# Fitting a minibinder to a Pseudomonas DUF6124 protein

The target, a DUF6124 family protein from an unclassified Pseudomonas: MDKIIPDPPRLIAHPSLTQQQALNHASDMLRSVQIAADEFGESLDGTARQKMFSILHQIEGIAAMVDHSLAAS

The starting design, a 72-residue minibinder: MKKVKFKMGDEPPEVAEPILEDEWDGNKIYIYAEDEDTFIIKIEDEDGDELYIKLERDEDGNLYVELYEKEN

Predicted complex (target, then binder):
Amino acid sequence: MDKIIPDPPRLIAHPSLTQQQALNHASDMLRSVQIAADEFGESLDGTARQKMFSILHQIEGIAAMVDHSLAAS
Amino acid sequence: MKKVKFKMGDEPPEVAEPILEDEWDGNKIYIYAEDEDTFIIKIEDEDGDELYIKLERDEDGNLYVELYEKEN
């Protein structure tokens, strides 16, 4: 047994993209979003500021997940 | 010049089959790809609250980010 075939959840790349190509595009876009969200959050105050930075934290986690998935493939 | 624009959405984006399903810090994460320039990310926490993030890049390279939150 020299090959492991993972049981894919319904992860089907768009017809014009492989999963890895799609995740690379998503990673690039998420990096741009993080920079912009940080700058936008700095222009806010009060509850809106706190909410934006909470969302930014989640986006940072998602970006890390995507990058980890790309490294494992 | 590339710009990133944020918008709060009025309804959740339509999604089909994810290209990635995983868990992070107790949250369920789904990533959907419509094409190379359009992605939707769904985050569902343990209480069932959802955050949708739609990423869309236009022909000029501008990035549009639409956020939609749903509480249960």
């Amino acid at each position: 047994m020299d090959k492991i075939i993972p049981d894919p959840p319904r992860l089907i790349a768009h017809p014009s993209l492989t999963q890895q190509q799609a995740l690379n595009h998503a990673s690039d876009m998420l990096r741009s979003v993080q920079i912009a969200a940080d700058e936008f959050g700095e222009s806010l105050d009060g509850t809106a500021r706190q909410k934006m930075f909470s969302i930014l934290h989640q986006i940072e986690g998602i970006a890390a997940m995507v990058d980890h998935s790309l490294a494992a493939s | 010049m590339k710009k990133v624009k944020f918008k709060m959405g009025d309804e959740p984006p339509e999604v089909a089959e994810p290209i990635l399903e995983d868990e992070w810090d107790g949250n369920k994460i789904y990533i959907y790809a419509e094409d190379e320039d359009t992605f939707i990310i769904k985050i569902e926490d343990e209480d069932g609250d959802e955050l949708y993030i739609k990423l869309e890049r236009d022909e000029d390279g501008n990035l549009y980010v639409e956020l939609y939150e749903k509480e249960n």

The site is mostly helical. One stretch of the target presents L23, A26, M29, L30, V33, A36, A37 and F40, and another presents I55, I59, I62 and M65, with charged D28 and K51 alongside these hydrophobic residues. The binder meets this surface with side chains from six strands. All structures and effects on binding here are computed estimates, not measurements.

## 1. E34Y+D35G+F39I+R57L

Predicted affinity decreases sharply with E34Y+D35G+F39I+R57L. In the starting design, binder E34 makes a backbone hydrogen bond to target H14, and binder D35 grazes target H14 and L17. Binder F39 lies against target A22, H25, A26 and M29, while binder R57 forms a salt bridge with target D28. Leucine cannot make that bridge, but the variant has no reliable placement on the target, so the cause stays open.

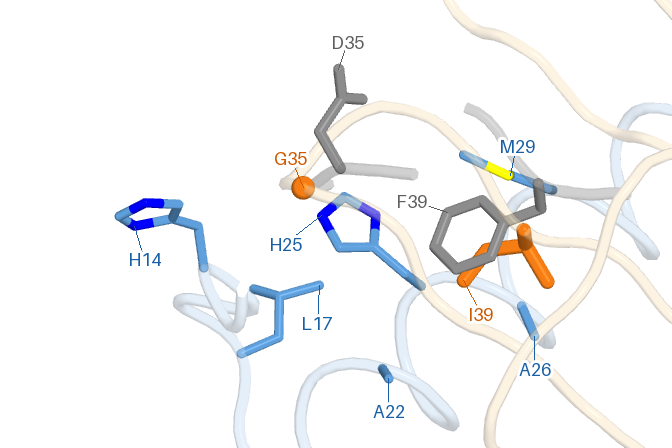
F39I and D35G near target H14, L17, A22, H25, A26 and M29, with old side chains gray, new ones orange and target residues blue. Each close-up shows one of several predicted models, with close polar atoms joined by dashes; the text follows the consensus of the predictions, so the two can differ.

## 2. W24L

W24L comes out ahead in the prediction. The tryptophan, on the binder's second strand, rests on target G61 and M65; leucine keeps G61 and trades M65 for I62. Glycine leaves a shallow spot on a helix, and a compact aliphatic side chain may settle there more easily than a broad indole. This variant becomes the current lead.

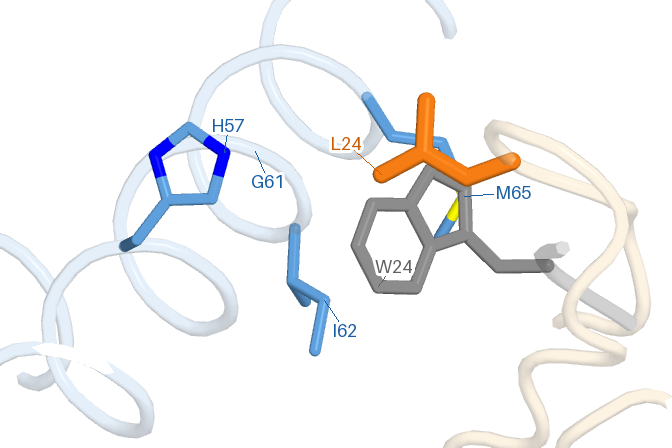
W24L beside target H57, G61, I62 and M65.

## 3. D35E+I41V+L51Q+R57Y

D35E+I41V+L51Q+R57Y is a much poorer predicted binder. In the current lead, binder I41 contacts target L30 and I62, binder L51 covers target I55, and binder R57 leans on target M29. Shortening I41 and making position 51 polar could both thin the hydrophobic contact, though the variant's pose is too uncertain to check.

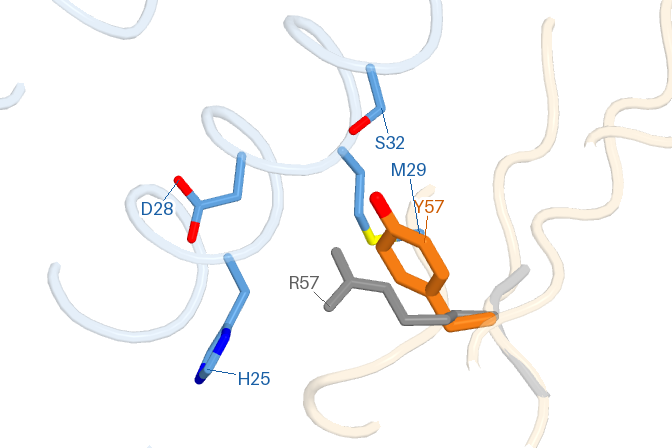
R57Y near target H25, D28, M29 and S32, with the variant laid onto the earlier design's pose.

## 4. I31L

I31L alone brings a large predicted loss. The isoleucine, on the binder's third strand, only brushes target L23, I62, M65 and V66, and leucine is similarly light against L23, A26 and V66. Yet other contacts shift: binder F6 trades target V33 for M52, binder L20 trades target L23 for V66, and binder L24 leaves target I62. Branching at the beta carbon suits a strand, so I suspect isoleucine helps hold the binding face in shape.

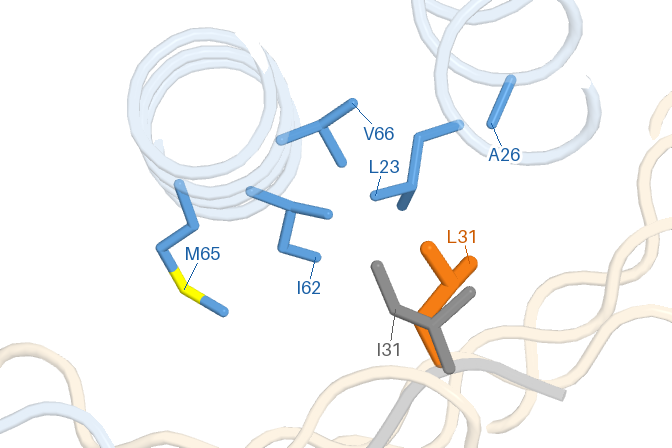
I31L among target L23, A26, I62, M65 and V66.

## 5. G9A

With G9A, the design falls behind in the prediction. Neither residue at this binder loop position makes steady contact with the target, although binder L24 loses target I62. The loop may need glycine's backbone freedom, but the contacts offer no clear explanation.

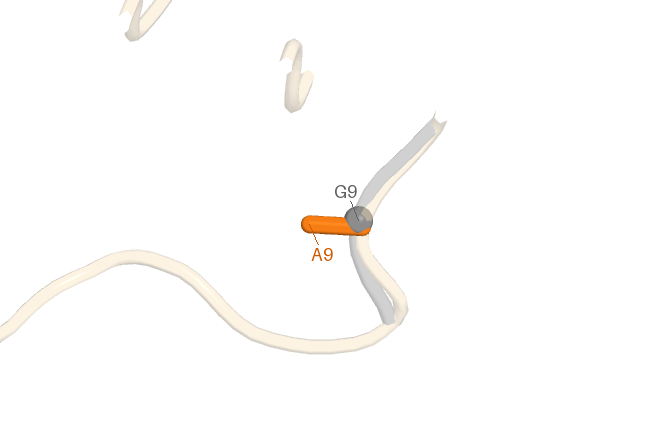
G9A, with the old binder laid onto the new pose and no target residue close enough to draw.

## 6. F6W+D22E+I31A+E36Q

Predicted affinity drops steeply for F6W+D22E+I31A+E36Q. Tryptophan at binder position 6 keeps target V33, A36 and A37 but exchanges F40 for M52. Binder A31 has no steady target contact, binder Q36 lets go of target L17, and binder E22 stays on target M65. The unchanged binder F39 also loses target A22 and H25. A larger ring and a gap at position 31 might each unsettle the fit.

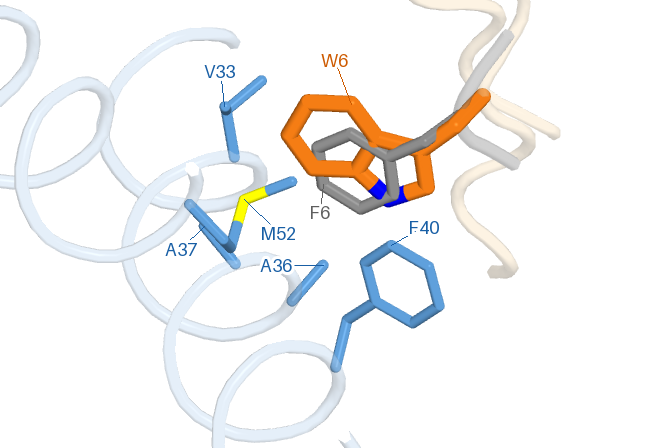
F6W against target V33, A36, A37, F40 and M52.

## 7. A16G+E17I+G26D+I29V

A16G+E17I+G26D+I29V yields a predicted gain. Binder positions 16 and 17 give up their faint contact with target L11, and position 26 stays clear of the target. Binder V29 keeps target M65 but no longer reaches I62. The contacts do not account for the improvement; perhaps isoleucine suits the strand and aspartate the loop. All four mutations pass into the current lead.

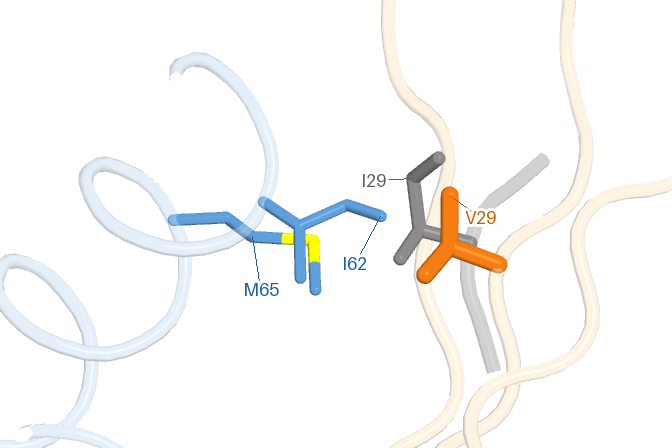
I29V next to target I62 and M65.

## 8. I19L+E21N+R57S+L63G

I19L+E21N+R57S+L63G lands far behind in the prediction. In the current lead, binder I19 sits against target I12 and L23 and makes a backbone hydrogen bond to target Q19. Binder R57 and L63 both cover target M29, with L63 extending to target V33. Serine and glycine would strip away much of that cover, a plausible cause, but no dependable pose emerges to confirm it.

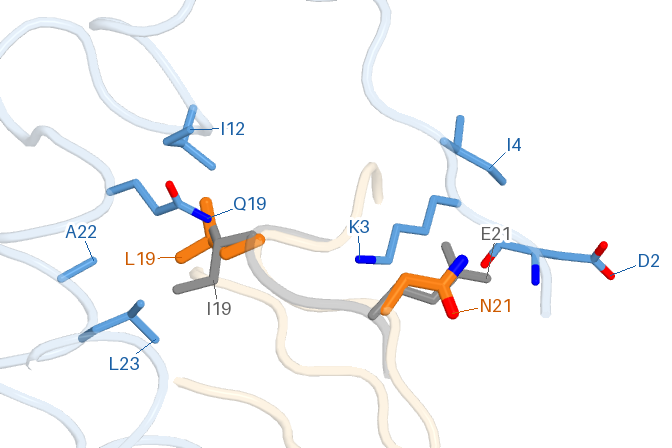
I19L and E21N near target D2, I4, I12, Q19, A22 and L23, with the variant laid onto the earlier design's pose.

## 9. F6I+E21Q+L24Y+E56Y

The prediction shows a large loss for F6I+E21Q+L24Y+E56Y. Binder I6 holds target A37 and F40 but misses V33 and A36, which the phenyl ring also spans. Binder Y24 keeps target G61 without I62, and binder positions 21 and 56 remain marginal. Reduced coverage at position 6 and renewed aromatic bulk at 24 are both reasonable suspects.

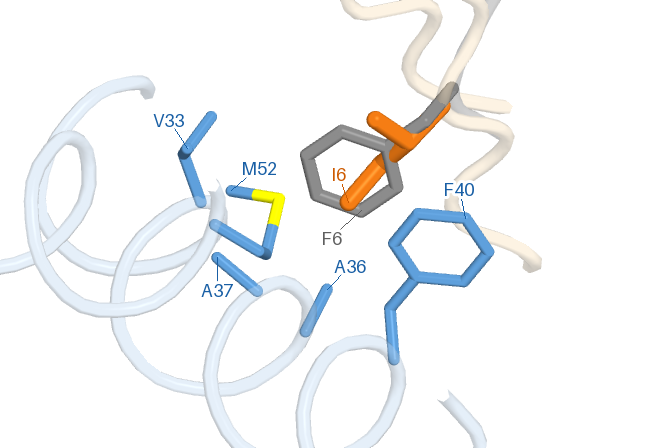
F6I with target V33, A36, A37, F40 and M52.

## 10. V4E+E36Q+V65Y+L67F

V4E+E36Q+V65Y+L67F is a far poorer predicted binder. Glutamate at binder position 4 abandons target A36, while binder Q36 keeps target L17 and H25. The new rings reach further: binder Y65 adds target A37 to V33, and binder F67 adds target M52 and I59 to I55. Meanwhile binder F6 loses target V33, A36 and A37, suggesting that the added bulk crowds it out.

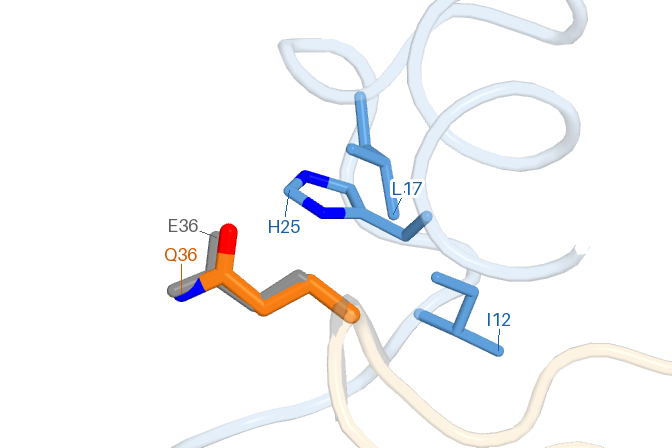
E36Q near target I12, L17 and H25.

## 11. F39I+E50I+Y52W+Y68L

Predicted affinity increases with F39I+E50I+Y52W+Y68L. Only binder position 39 touches the target, where isoleucine retains A26 and M29 and releases A22 and H25. Binder I19 now reaches target A22, and binder R57 hydrogen-bonds to target H25, as if removing the ring makes room for them. Binder L24 moves from target I62 to M65, and binder I41 loses target L30.

The other three mutations might act through the binder's own fold, so the credit cannot be assigned. F39I also appears in variant 1, whose loss evidently depends on the surrounding sequence. This set is carried forward as the current lead.

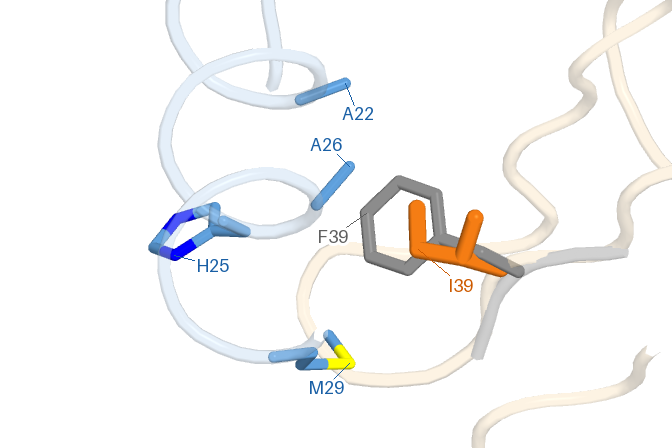
F39I facing target A22, H25, A26 and M29.

## 12. V4A+I17K+E36D+E69A

V4A+I17K+E36D+E69A produces a heavy predicted loss. Binder A4 only skims target A36, binder K17 drops the isoleucine's contact with target I12, and the shorter binder D36 loosens its hold on target H25. Binder A69 cannot maintain the salt bridge to target K51. Every mutation gives something up, and the costs probably accumulate.

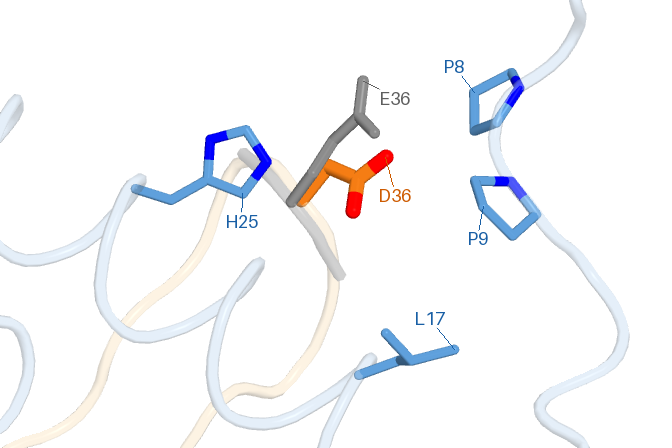
E36D near target P8, P9, L17 and H25.

## 13. F6S

F6S comes out far behind in the prediction. The phenylalanine, on the binder's first strand, covers target V33, A36, A37 and F40, whereas serine makes no steady contact. Binder R57 also loses its hydrogen bond to target H25. This lone mutation is good evidence that the ring matters, presumably because the small target alanines let it lie close to the helix between larger hydrophobic neighbors.

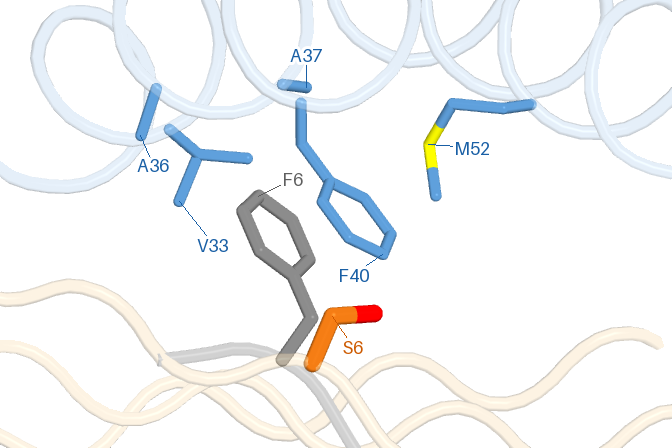
F6S opposite target V33, A36, A37, F40 and M52.

## 14. I17E+I53L+R57L+K70E

For I17E+I53L+R57L+K70E, predicted affinity decreases markedly. Binder E17 loses target I12, and binder L57 gives up the hydrogen bond to target H25 while scarcely reaching M29. Binder L53 still meets target I59, and position 70 stays off the interface. Arginine offers both a long nonpolar stem and a polar tip, and losing that combination may contribute.

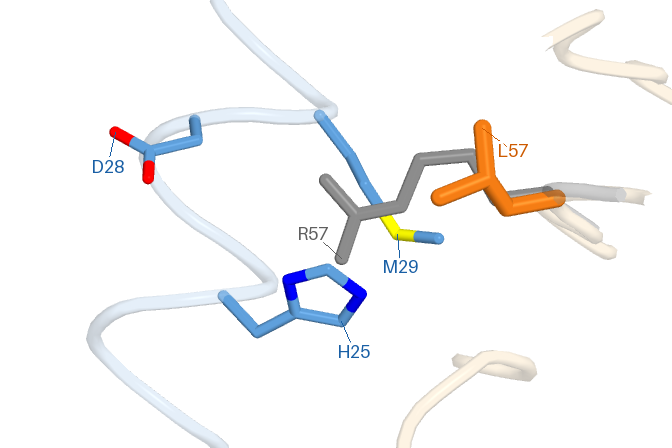
R57L beside target H25, D28 and M29.

## 15. I17L+E21Q+A33P+L51K

I17L+E21Q+A33P+L51K is a substantially poorer predicted binder. Binder K51 hydrogen-bonds to target Q58 in place of leucine's contact with target I55, and binder P33 presses on target A22. However, binder L17 loses target I12, binder I53 loses target I59, and binder R57 loses target H25 and M29. The new contacts apparently fail to compensate, and proline may also distort its strand.

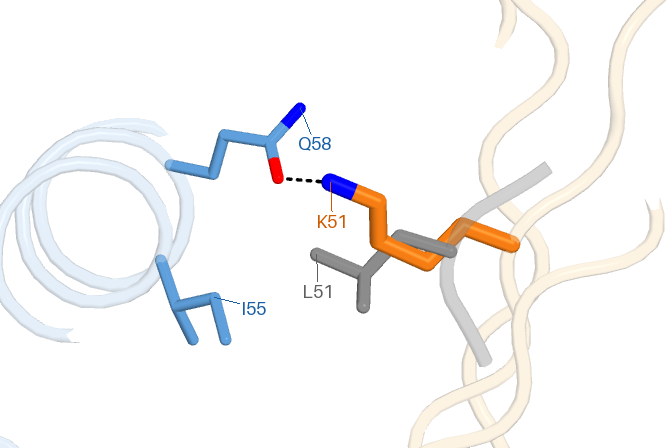
L51K near target I55 and Q58.

## 16. D35S+I39M+L51W+E69K

D35S+I39M+L51W+E69K gives a large predicted loss. In the current lead, binder I39 fits against target A26 and M29, binder L51 against target I55, and binder E69 pairs with target K51. Lysine at 69 would put like charges together, and tryptophan at 51 may be too bulky. With no trustworthy pose, both remain conjectures.

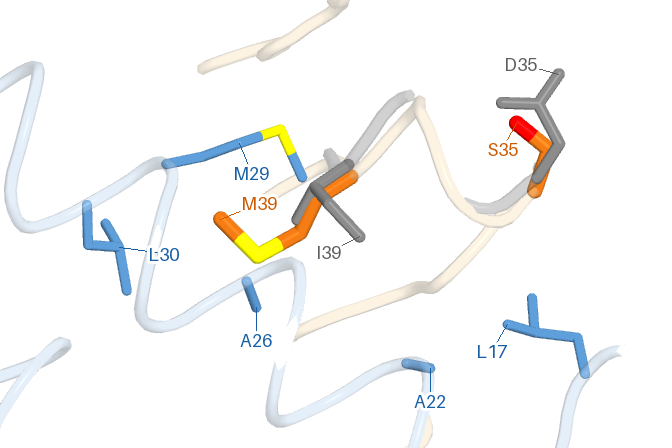
I39M and D35S near target L17, A22, A26, M29 and L30.

## The final design

The best design is variant 11, which combines W24L, A16G+E17I+G26D+I29V and F39I+E50I+Y52W+Y68L. It is a far better predicted binder than the start, with a confidently modelled interface.

Its sequence: MKKVKFKMGDEPPEVGIPILEDELDDNKVYIYAEDEDTIIIKIEDEDGDILWIKLERDEDGNLYVELLEKEN

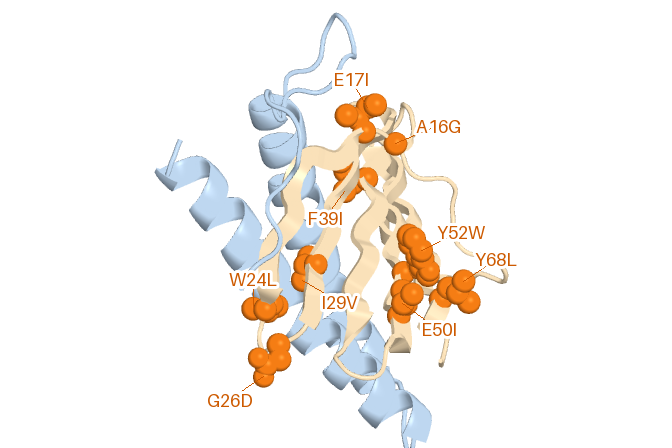
The final complex, with the target pale blue, the binder pale orange and side chains that differ from the start as orange spheres.

## What this target wants

The predictions favor a broad, mostly aliphatic face with a well-placed phenylalanine. Single mutations give the firmest guidance: keep binder F6 over target V33, A36, A37 and F40, and prefer leucine to tryptophan at binder position 24, beside target G61. They also favor binder I31 and G9, although these make little or no target contact.

The rest is inferred from the modelled interface and grouped mutations. Binder I19, L20, I39, L55, L63 and V65 provide medium-sized hydrophobic side chains along target A22 to V33, flanked by binder I17 on target I12 and binder V4 on target A36. Binder V29, I41, I43, L51, I53 and L67 do the same along target I55 to M65. For polar contacts, the predictions favor binder R57 at target H25, an acidic binder residue 69 opposite target K51, and the backbone hydrogen bond from binder I19 to target Q19.

They argue against making the hydrophobic contacts polar, crowding F6 with more rings, or removing or reversing the charge at 69. Even a conservative swap in a strand can carry a large predicted cost.